The binder covers a surface formed by two helices and a short loop of an AlpA family phage regulatory protein from a Betaproteobacteria bacterium. Small and hydrophobic side chains lie there among charged ones. All structures and outcomes below are computed, and none comes from a binding measurement.

Target sequence: MGHIGPAERRAQAANIAELERLATQIAELRDRAAEEQQRLLRLPEVLRIVGLSRSEWYRQISLGRAPRPVPLGEKVRAWVQSEIQVFIKARIAERDARPNQ

Starting nanobody: DVQLVESGGGLVQPGGSLRLSCAASGRTFVIRIMGWFRQAPGKEREFVVAISLDGKTKDAVSLEGRFTISRDNAKNTVYLQINSLRPEDTAVYYCASSPLQFFLDDLTESDFDYWGQGTLVTVSS

Modelled complex:
Amino acid sequence: MGHIGPAERRAQAANIAELERLATQIAELRDRAAEEQQRLLRLPEVLRIVGLSRSEWYRQISLGRAPRPVPLGEKVRAWVQSEIQVFIKARIAERDARPNQ
Amino acid sequence: DVQLVESGGGLVQPGGSLRLSCAASGRTFVIRIMGWFRQAPGKEREFVVAISLDGKTKDAVSLEGRFTISRDNAKNTVYLQINSLRPEDTAVYYCASSPLQFFLDDLTESDFDYWGQGTLVTVSS
């Protein structure tokens, strides 16, 4: 066990405390990101984000190119925000995969 | 134009494991649903498992979770991990690609428009 004096023990404790603060901050950021990815969005906000009309959005869903809604009740629908972000990334990936674009 | 080439088939003992690979060439498949089907001798080709563009998966309930799909979009490659192999898993395994991107429910052969040539998995009895 080496010869660690009081000052060195305090420095090690401070380093450990700093690592614990950073780990806590990382955990909080991960929790917040996970909550945002599971956030449910109603149709008006979805349309604003994706930039489509209602009819075109539902056409994309019928073609299997957009996520289906989560039913919240008999007539209430919402979409998972992370899946809306995947939709956007997929449209960008389609553009980037086409050689004549 | 997408070409799919399976590999990794062979002879394995019951209880063993095997990983199949499916390499895509040509246009990217990164946004397509990718899936695995299999056809045992004398049987119709059946759905095994599929993966969506966001990494969600759906497997055939009868396979009891023994089949796991994954994808590596940087390598344009899809994998099938088969665990706890049984003699009835003996089949030709096919990789397939669908124009669908999000729908994993009730997938059938007609939902897939590109197919590999298949790789044989034989489980000794």

Numbering runs sequentially along each chain, without an antibody scheme. Residues cited from 61 to 99 are the target's, and all others are the binder's. The nanobody's CDR3 lies against the target loop, G64 to R68, while CDR1 and CDR2 meet the helix carrying E83 to E94. Each round is compared with the reference, the best design so far.

## Round 1

R27W/L53W/D54L/Q101N alters all three CDRs. R27 grazes the target's A97 and P99. L53 and D54 rest on V86, with D54 near the like-charged E83. Q101 lies against R65 and hydrogen-bonds to R91 and, backbone to backbone, to G64.

Predicted binding is weaker, and the starting design remains the reference. The variant has no reliable pose. A bulky W53 or a shortened N101 could be responsible, but the four effects cannot be separated.

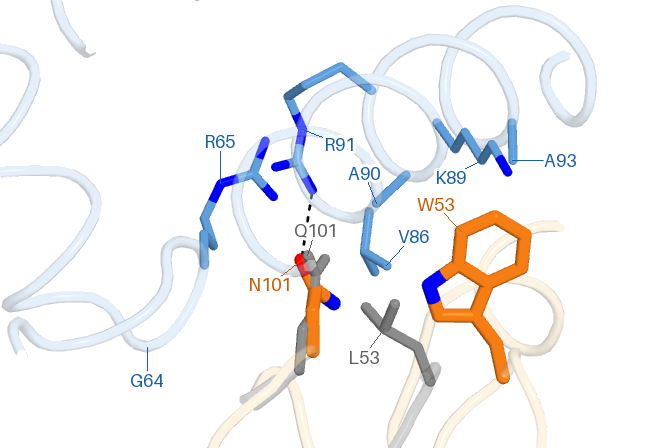
Q101N and L53W near G64, R65, V86 and R91, with old side chains gray, new ones orange and target residues blue. Throughout, dashed lines are the polar contacts of just the one model drawn; some don't hold up in repeat predictions, and the text doesn't count them.

## Round 2

L100I/D105E makes two conservative substitutions in CDR3. L100 only brushes the target's L63 and G64, and D105 is just within reach of R68.

The calculation favors the pair, which becomes the reference. I100 and E105 keep the same marginal contacts, but elsewhere I31 gains packing on A93 and D106 forms a salt bridge with R68. The benefit may therefore come from a small shift in how the binder sits.

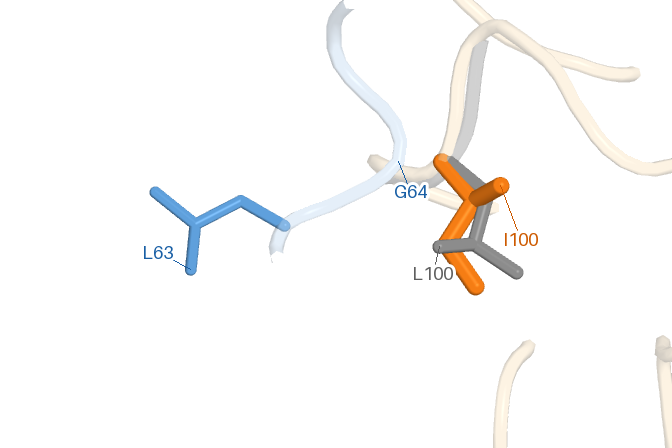
L100I beside the target's L63 and G64.

## Round 3

Next comes I31F/Q101F/F103G/E105D. I31 sits on A93 and E94. Q101 contacts G64 and R65 and hydrogen-bonds to both R91 and E94. F103 packs against I61, G64 and R68, while E105 skims R68.

Predicted binding is much weaker, and no dependable complex emerges. Phenylalanine cannot make glutamine's side-chain hydrogen bonds, and glycine removes a ring while adding flexibility. Either could unsettle CDR3, though neither is tested alone here.

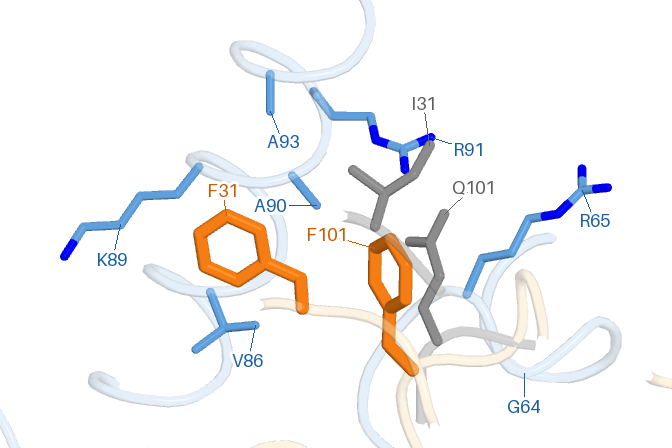
Q101F and I31F, with target residues including G64, R65, R91 and A93.

## Round 4

I31F is now tried by itself, replacing the CDR1 side chain that rests on the target's A93 and E94.

This substitution is disfavored by the calculation. F31 keeps both contacts and reaches A97, but F103 loses its packing on I61. A large ring against this alanine-rich helix face may nudge the binder and loosen its hold elsewhere.

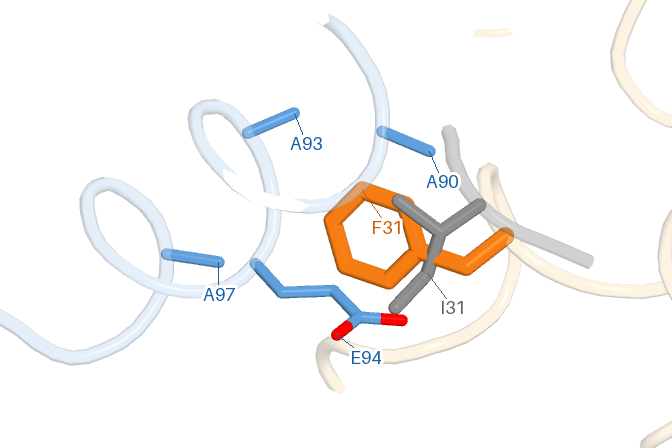
I31F against A90, A93, E94 and A97 of the target.

## Round 5

I100Q/F102Y changes two CDR3 residues. I100 has only glancing contact with L63 and G64. F102 makes a backbone hydrogen bond with G64 and nestles among R65, A66, P67, V86 and F87.

The result is far weaker predicted binding, without a trustworthy pose. The site around F102 is largely nonpolar, so burying a tyrosine hydroxyl could be costly. The polar Q100 may also contribute.

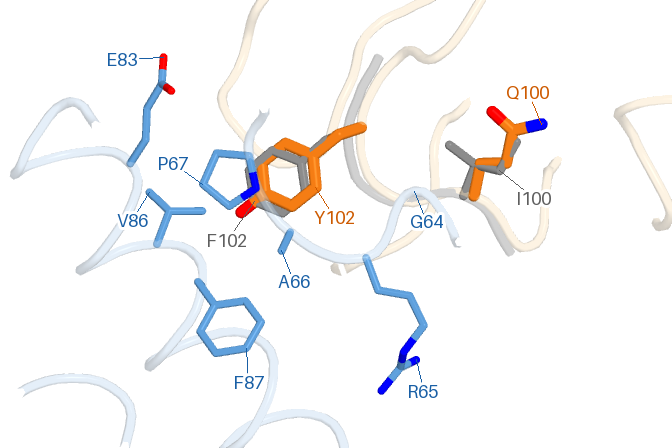
F102Y and I100Q, with G64, A66, P67, V86 and F87 among the target residues drawn.

## Round 6

In R27M/I100E/Q101S/F102L, the outgoing R27 lies on A97 and I100 brushes L63 and G64. Q101 bonds to G64, R91 and E94, and F102 sits between the target's loop and helix.

The calculation strongly disfavors the set and cannot place the binder with confidence. Serine is probably too short for glutamine's partners, and leucine offers less surface than phenylalanine, but no single cause is isolated.

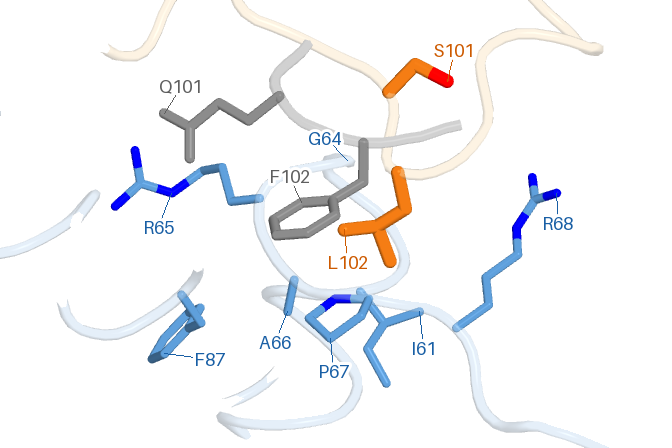
F102L and Q101S near G64, R65, P67 and F87, with the variant laid onto the earlier design's pose.

## Round 7

L104R replaces a CDR3 leucine that has no consistent contact with the target.

Predicted binding is stronger, and this variant takes over as the reference. R104 packs against G64 and L53 gains A90, although I31 leaves A93 and F103 leaves I61 and G64. Arginine's long side chain plausibly reaches the loop while keeping its charged tip in water. No salt bridge appears for it, so charge pairing is not an evident explanation.

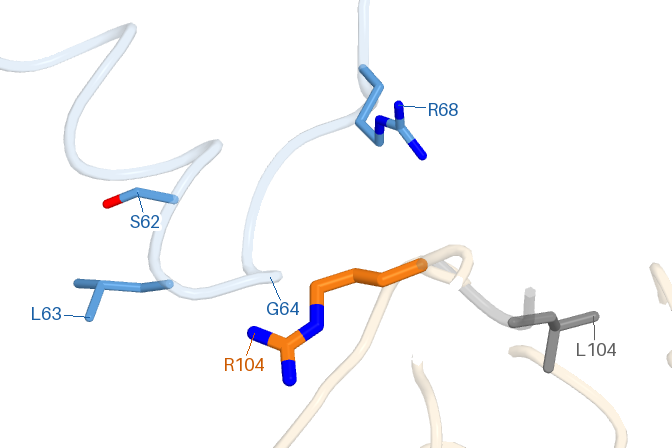
L104R near S62, L63, G64 and R68, with the old binder laid onto the new pose.

## Round 8

I31L/D54S/I100L/E105D includes a return to the starting residues at 100 and 105. In the reference, I31 contacts A90 and E94, D54 rests on V86, I100 lies against G64, and E105 forms a salt bridge with R68.

The combination is favored by the calculation and is carried forward. L31 spans A90, A93 and E94. S54 hydrogen-bonds to E83 and packs against both E83 and V86. D105 keeps the salt bridge, while L100 only grazes the loop. L53 loses A90, and the binder's K56 loses its salt bridge with E83.

Replacing an acid near E83 with a neutral hydrogen-bond donor makes chemical sense, as does wider coverage of the helix. The credit nevertheless belongs to the set as a whole.

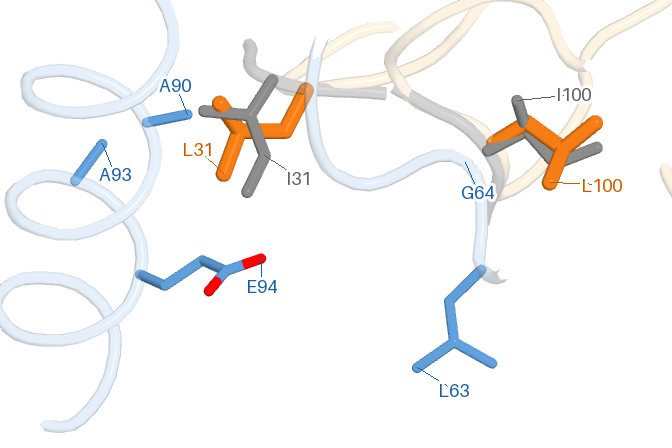
I31L and I100L with the target's L63, G64, A90, A93 and E94.

## Round 9

F103L replaces a ring whose only remaining target contact is a light touch on R68.

Predicted binding becomes much weaker. L103 makes a backbone-mediated hydrogen bond to R68, so the contacts do not explain the loss. One possibility is that the phenylalanine helps hold CDR3 in shape.

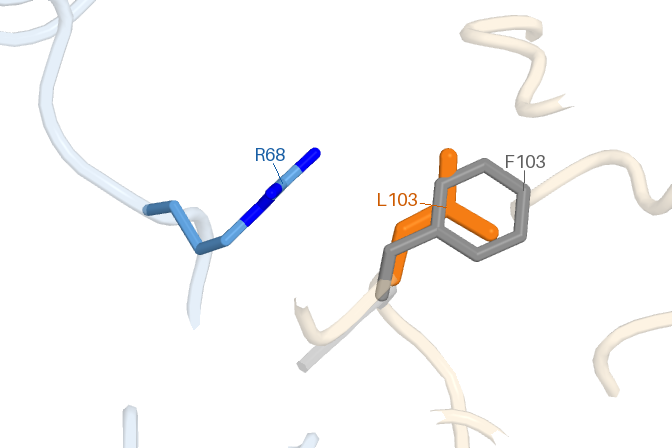
F103L next to the target's R68.

## Round 10

F103Q/R104L changes neighboring residues. F103 skims R68, and R104 lies against G64.

The pair is heavily disfavored by the calculation, which finds no convincing pose. Losing the ring and reversing the substitution from round 7 may both matter, in unknown proportions.

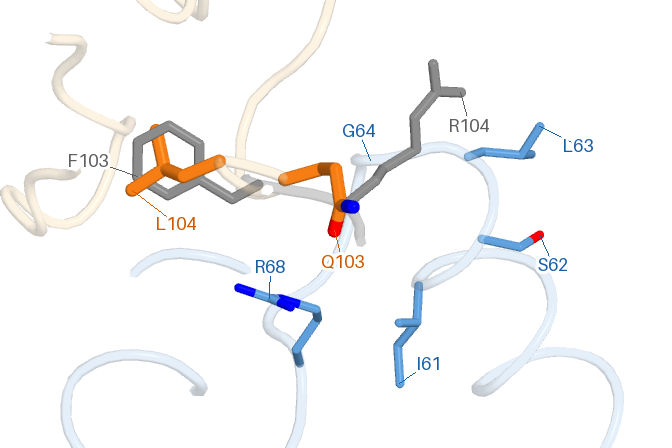
R104L and F103Q near I61, G64 and R68, with the variant laid onto the earlier design's pose.

## Round 11

R104L/D105Y replaces two charged CDR3 residues: R104, which packs against G64, and D105, the salt-bridge partner of R68.

Here predicted binding is far weaker. L104 finds no lasting contact, and Y105 lies against R68 but cannot pair with its charge. K56 regains its salt bridge with E83, which apparently does not offset the changes along the target loop.

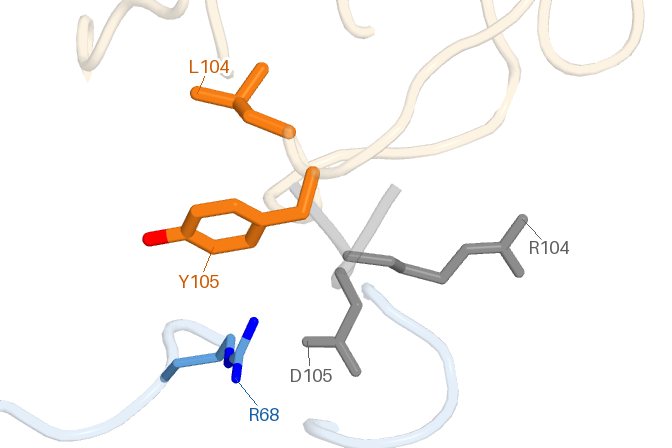
R104L and D105Y with the target's R68, the old binder laid onto the new pose.

## Round 12

L31I/S54T/L100F/R104K keeps each side chain's broad character. L31 covers A90, A93 and E94, and S54 bonds to E83 and touches V86. L100 brushes L63 and G64, and R104 rests on G64.

The calculation disfavors this variant by a wide margin. I31 loses E94, T54 loses E83 and only grazes V86, and K104 hardly reaches G64. F100 packs against L63 and G64. Q101 gains A90 but gives up its bond to E94, while F102 trades F87 for E83. These scattered changes suggest a shifted interface, with no one substitution clearly responsible.

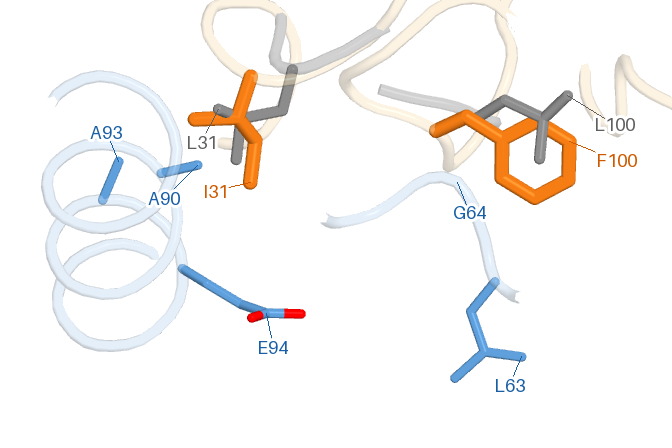
L31I and L100F with L63, G64, A90, A93 and E94 of the target.

## Round 13

L53I/S54G/F103S/D105S involves CDR2 and CDR3. L53 and S54 sit on V86, with S54 also bonded to E83. F103 lightly touches R68, and D105 pairs with its charge.

Much weaker binding is predicted, and the binder's placement is uncertain. The set removes a hydroxyl, an aromatic ring and an acid together, so several losses may add up.

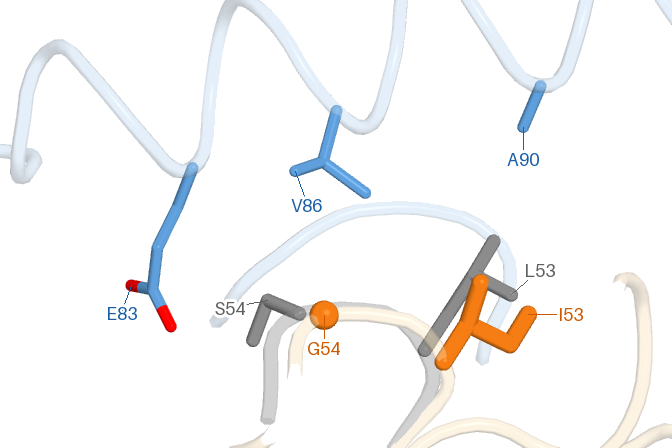
S54G and L53I near E83, V86 and A90, with the variant laid onto the earlier design's pose.

## Round 14

L100N/R104N puts asparagine at two positions facing the target loop. L100 grazes L63 and G64, while R104 packs against G64.

The pair is strongly disfavored by the calculation. N100 keeps the faint contacts of leucine, and N104 merely brushes I61, S62 and R68. The shorter side chain at 104 may be unable to cover G64.

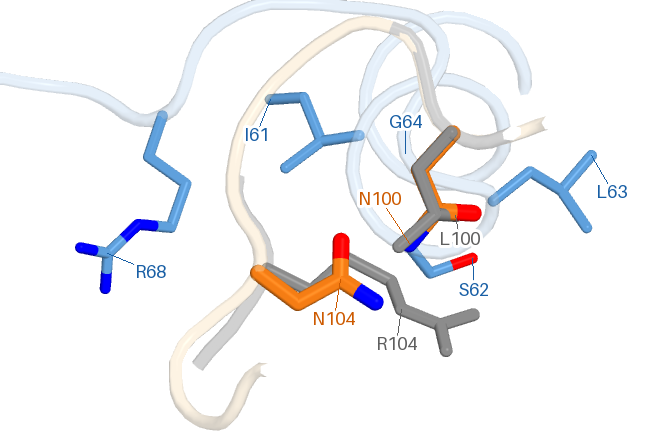
R104N and L100N alongside the target's I61, S62, L63, G64 and R68.

## Round 15

F102L is tested alone. F102 bonds through its backbone to G64 and packs against R65, A66, P67, V86 and F87.

Predicted binding is far weaker, with no reliable pose. Leucine is also hydrophobic, so that property alone seems insufficient. The site probably needs the size and flat shape of the phenyl ring, which also fits rounds 5 and 6.

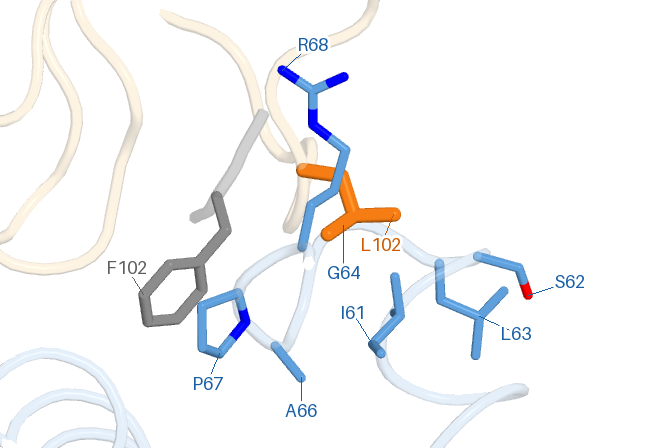
F102L near G64, A66, P67 and R68, with the variant laid onto the earlier design's pose.

## Round 16

R104N by itself replaces the arginine lying on the target's G64.

The calculation disfavors it. N104 makes a backbone-mediated hydrogen bond to R68 but no longer packs against G64, again suggesting that reach matters. The loss is smaller than in round 14, implying that L100N adds a cost there despite that position's sparse contacts.

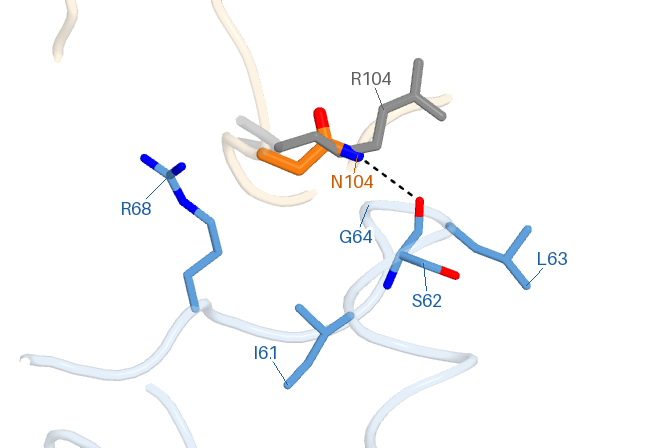
R104N with the target's I61, S62, L63, G64 and R68.

## The final design

The design from round 8 is the best overall. It differs from the start by I31L/D54S/L104R, has a confidently modelled interface, and is predicted to bind much more strongly.

Final sequence: DVQLVESGGGLVQPGGSLRLSCAASGRTFVLRIMGWFRQAPGKEREFVVAISLSGKTKDAVSLEGRFTISRDNAKNTVYLQINSLRPEDTAVYYCASSPLQFFRDDLTESDFDYWGQGTLVTVSS

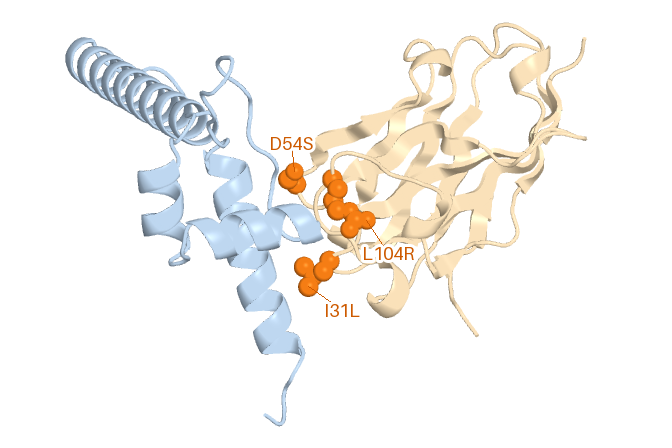
The whole final complex, with the target pale blue, the binder pale orange and side chains that differ from the start as orange spheres.

## What the target wants

The predictions favor a CDR3 held against the target loop. Its center is F102, with the ring among A66, P67, V86 and F87 and the backbone bonded to G64. Beside it, Q101 bonds to G64, R91 and E94, although its replacements are only tested in combinations. Position 103 favors phenylalanine despite little direct contact. Position 104 favors arginine reaching G64, and an acid at 105 pairs with R68. Leucine or isoleucine at 100 appears in every reference.

Along the helix, the favored arrangement has L31 over A90, A93 and E94, L53 on V86, and a small neutral donor, S54, facing E83. The support for L31 and S54 comes from a combined change.

The clearest things to avoid are leucine at 102 or 103, phenylalanine at 31, and leucine or asparagine at 104. Each gives weaker predicted binding in a single-substitution comparison.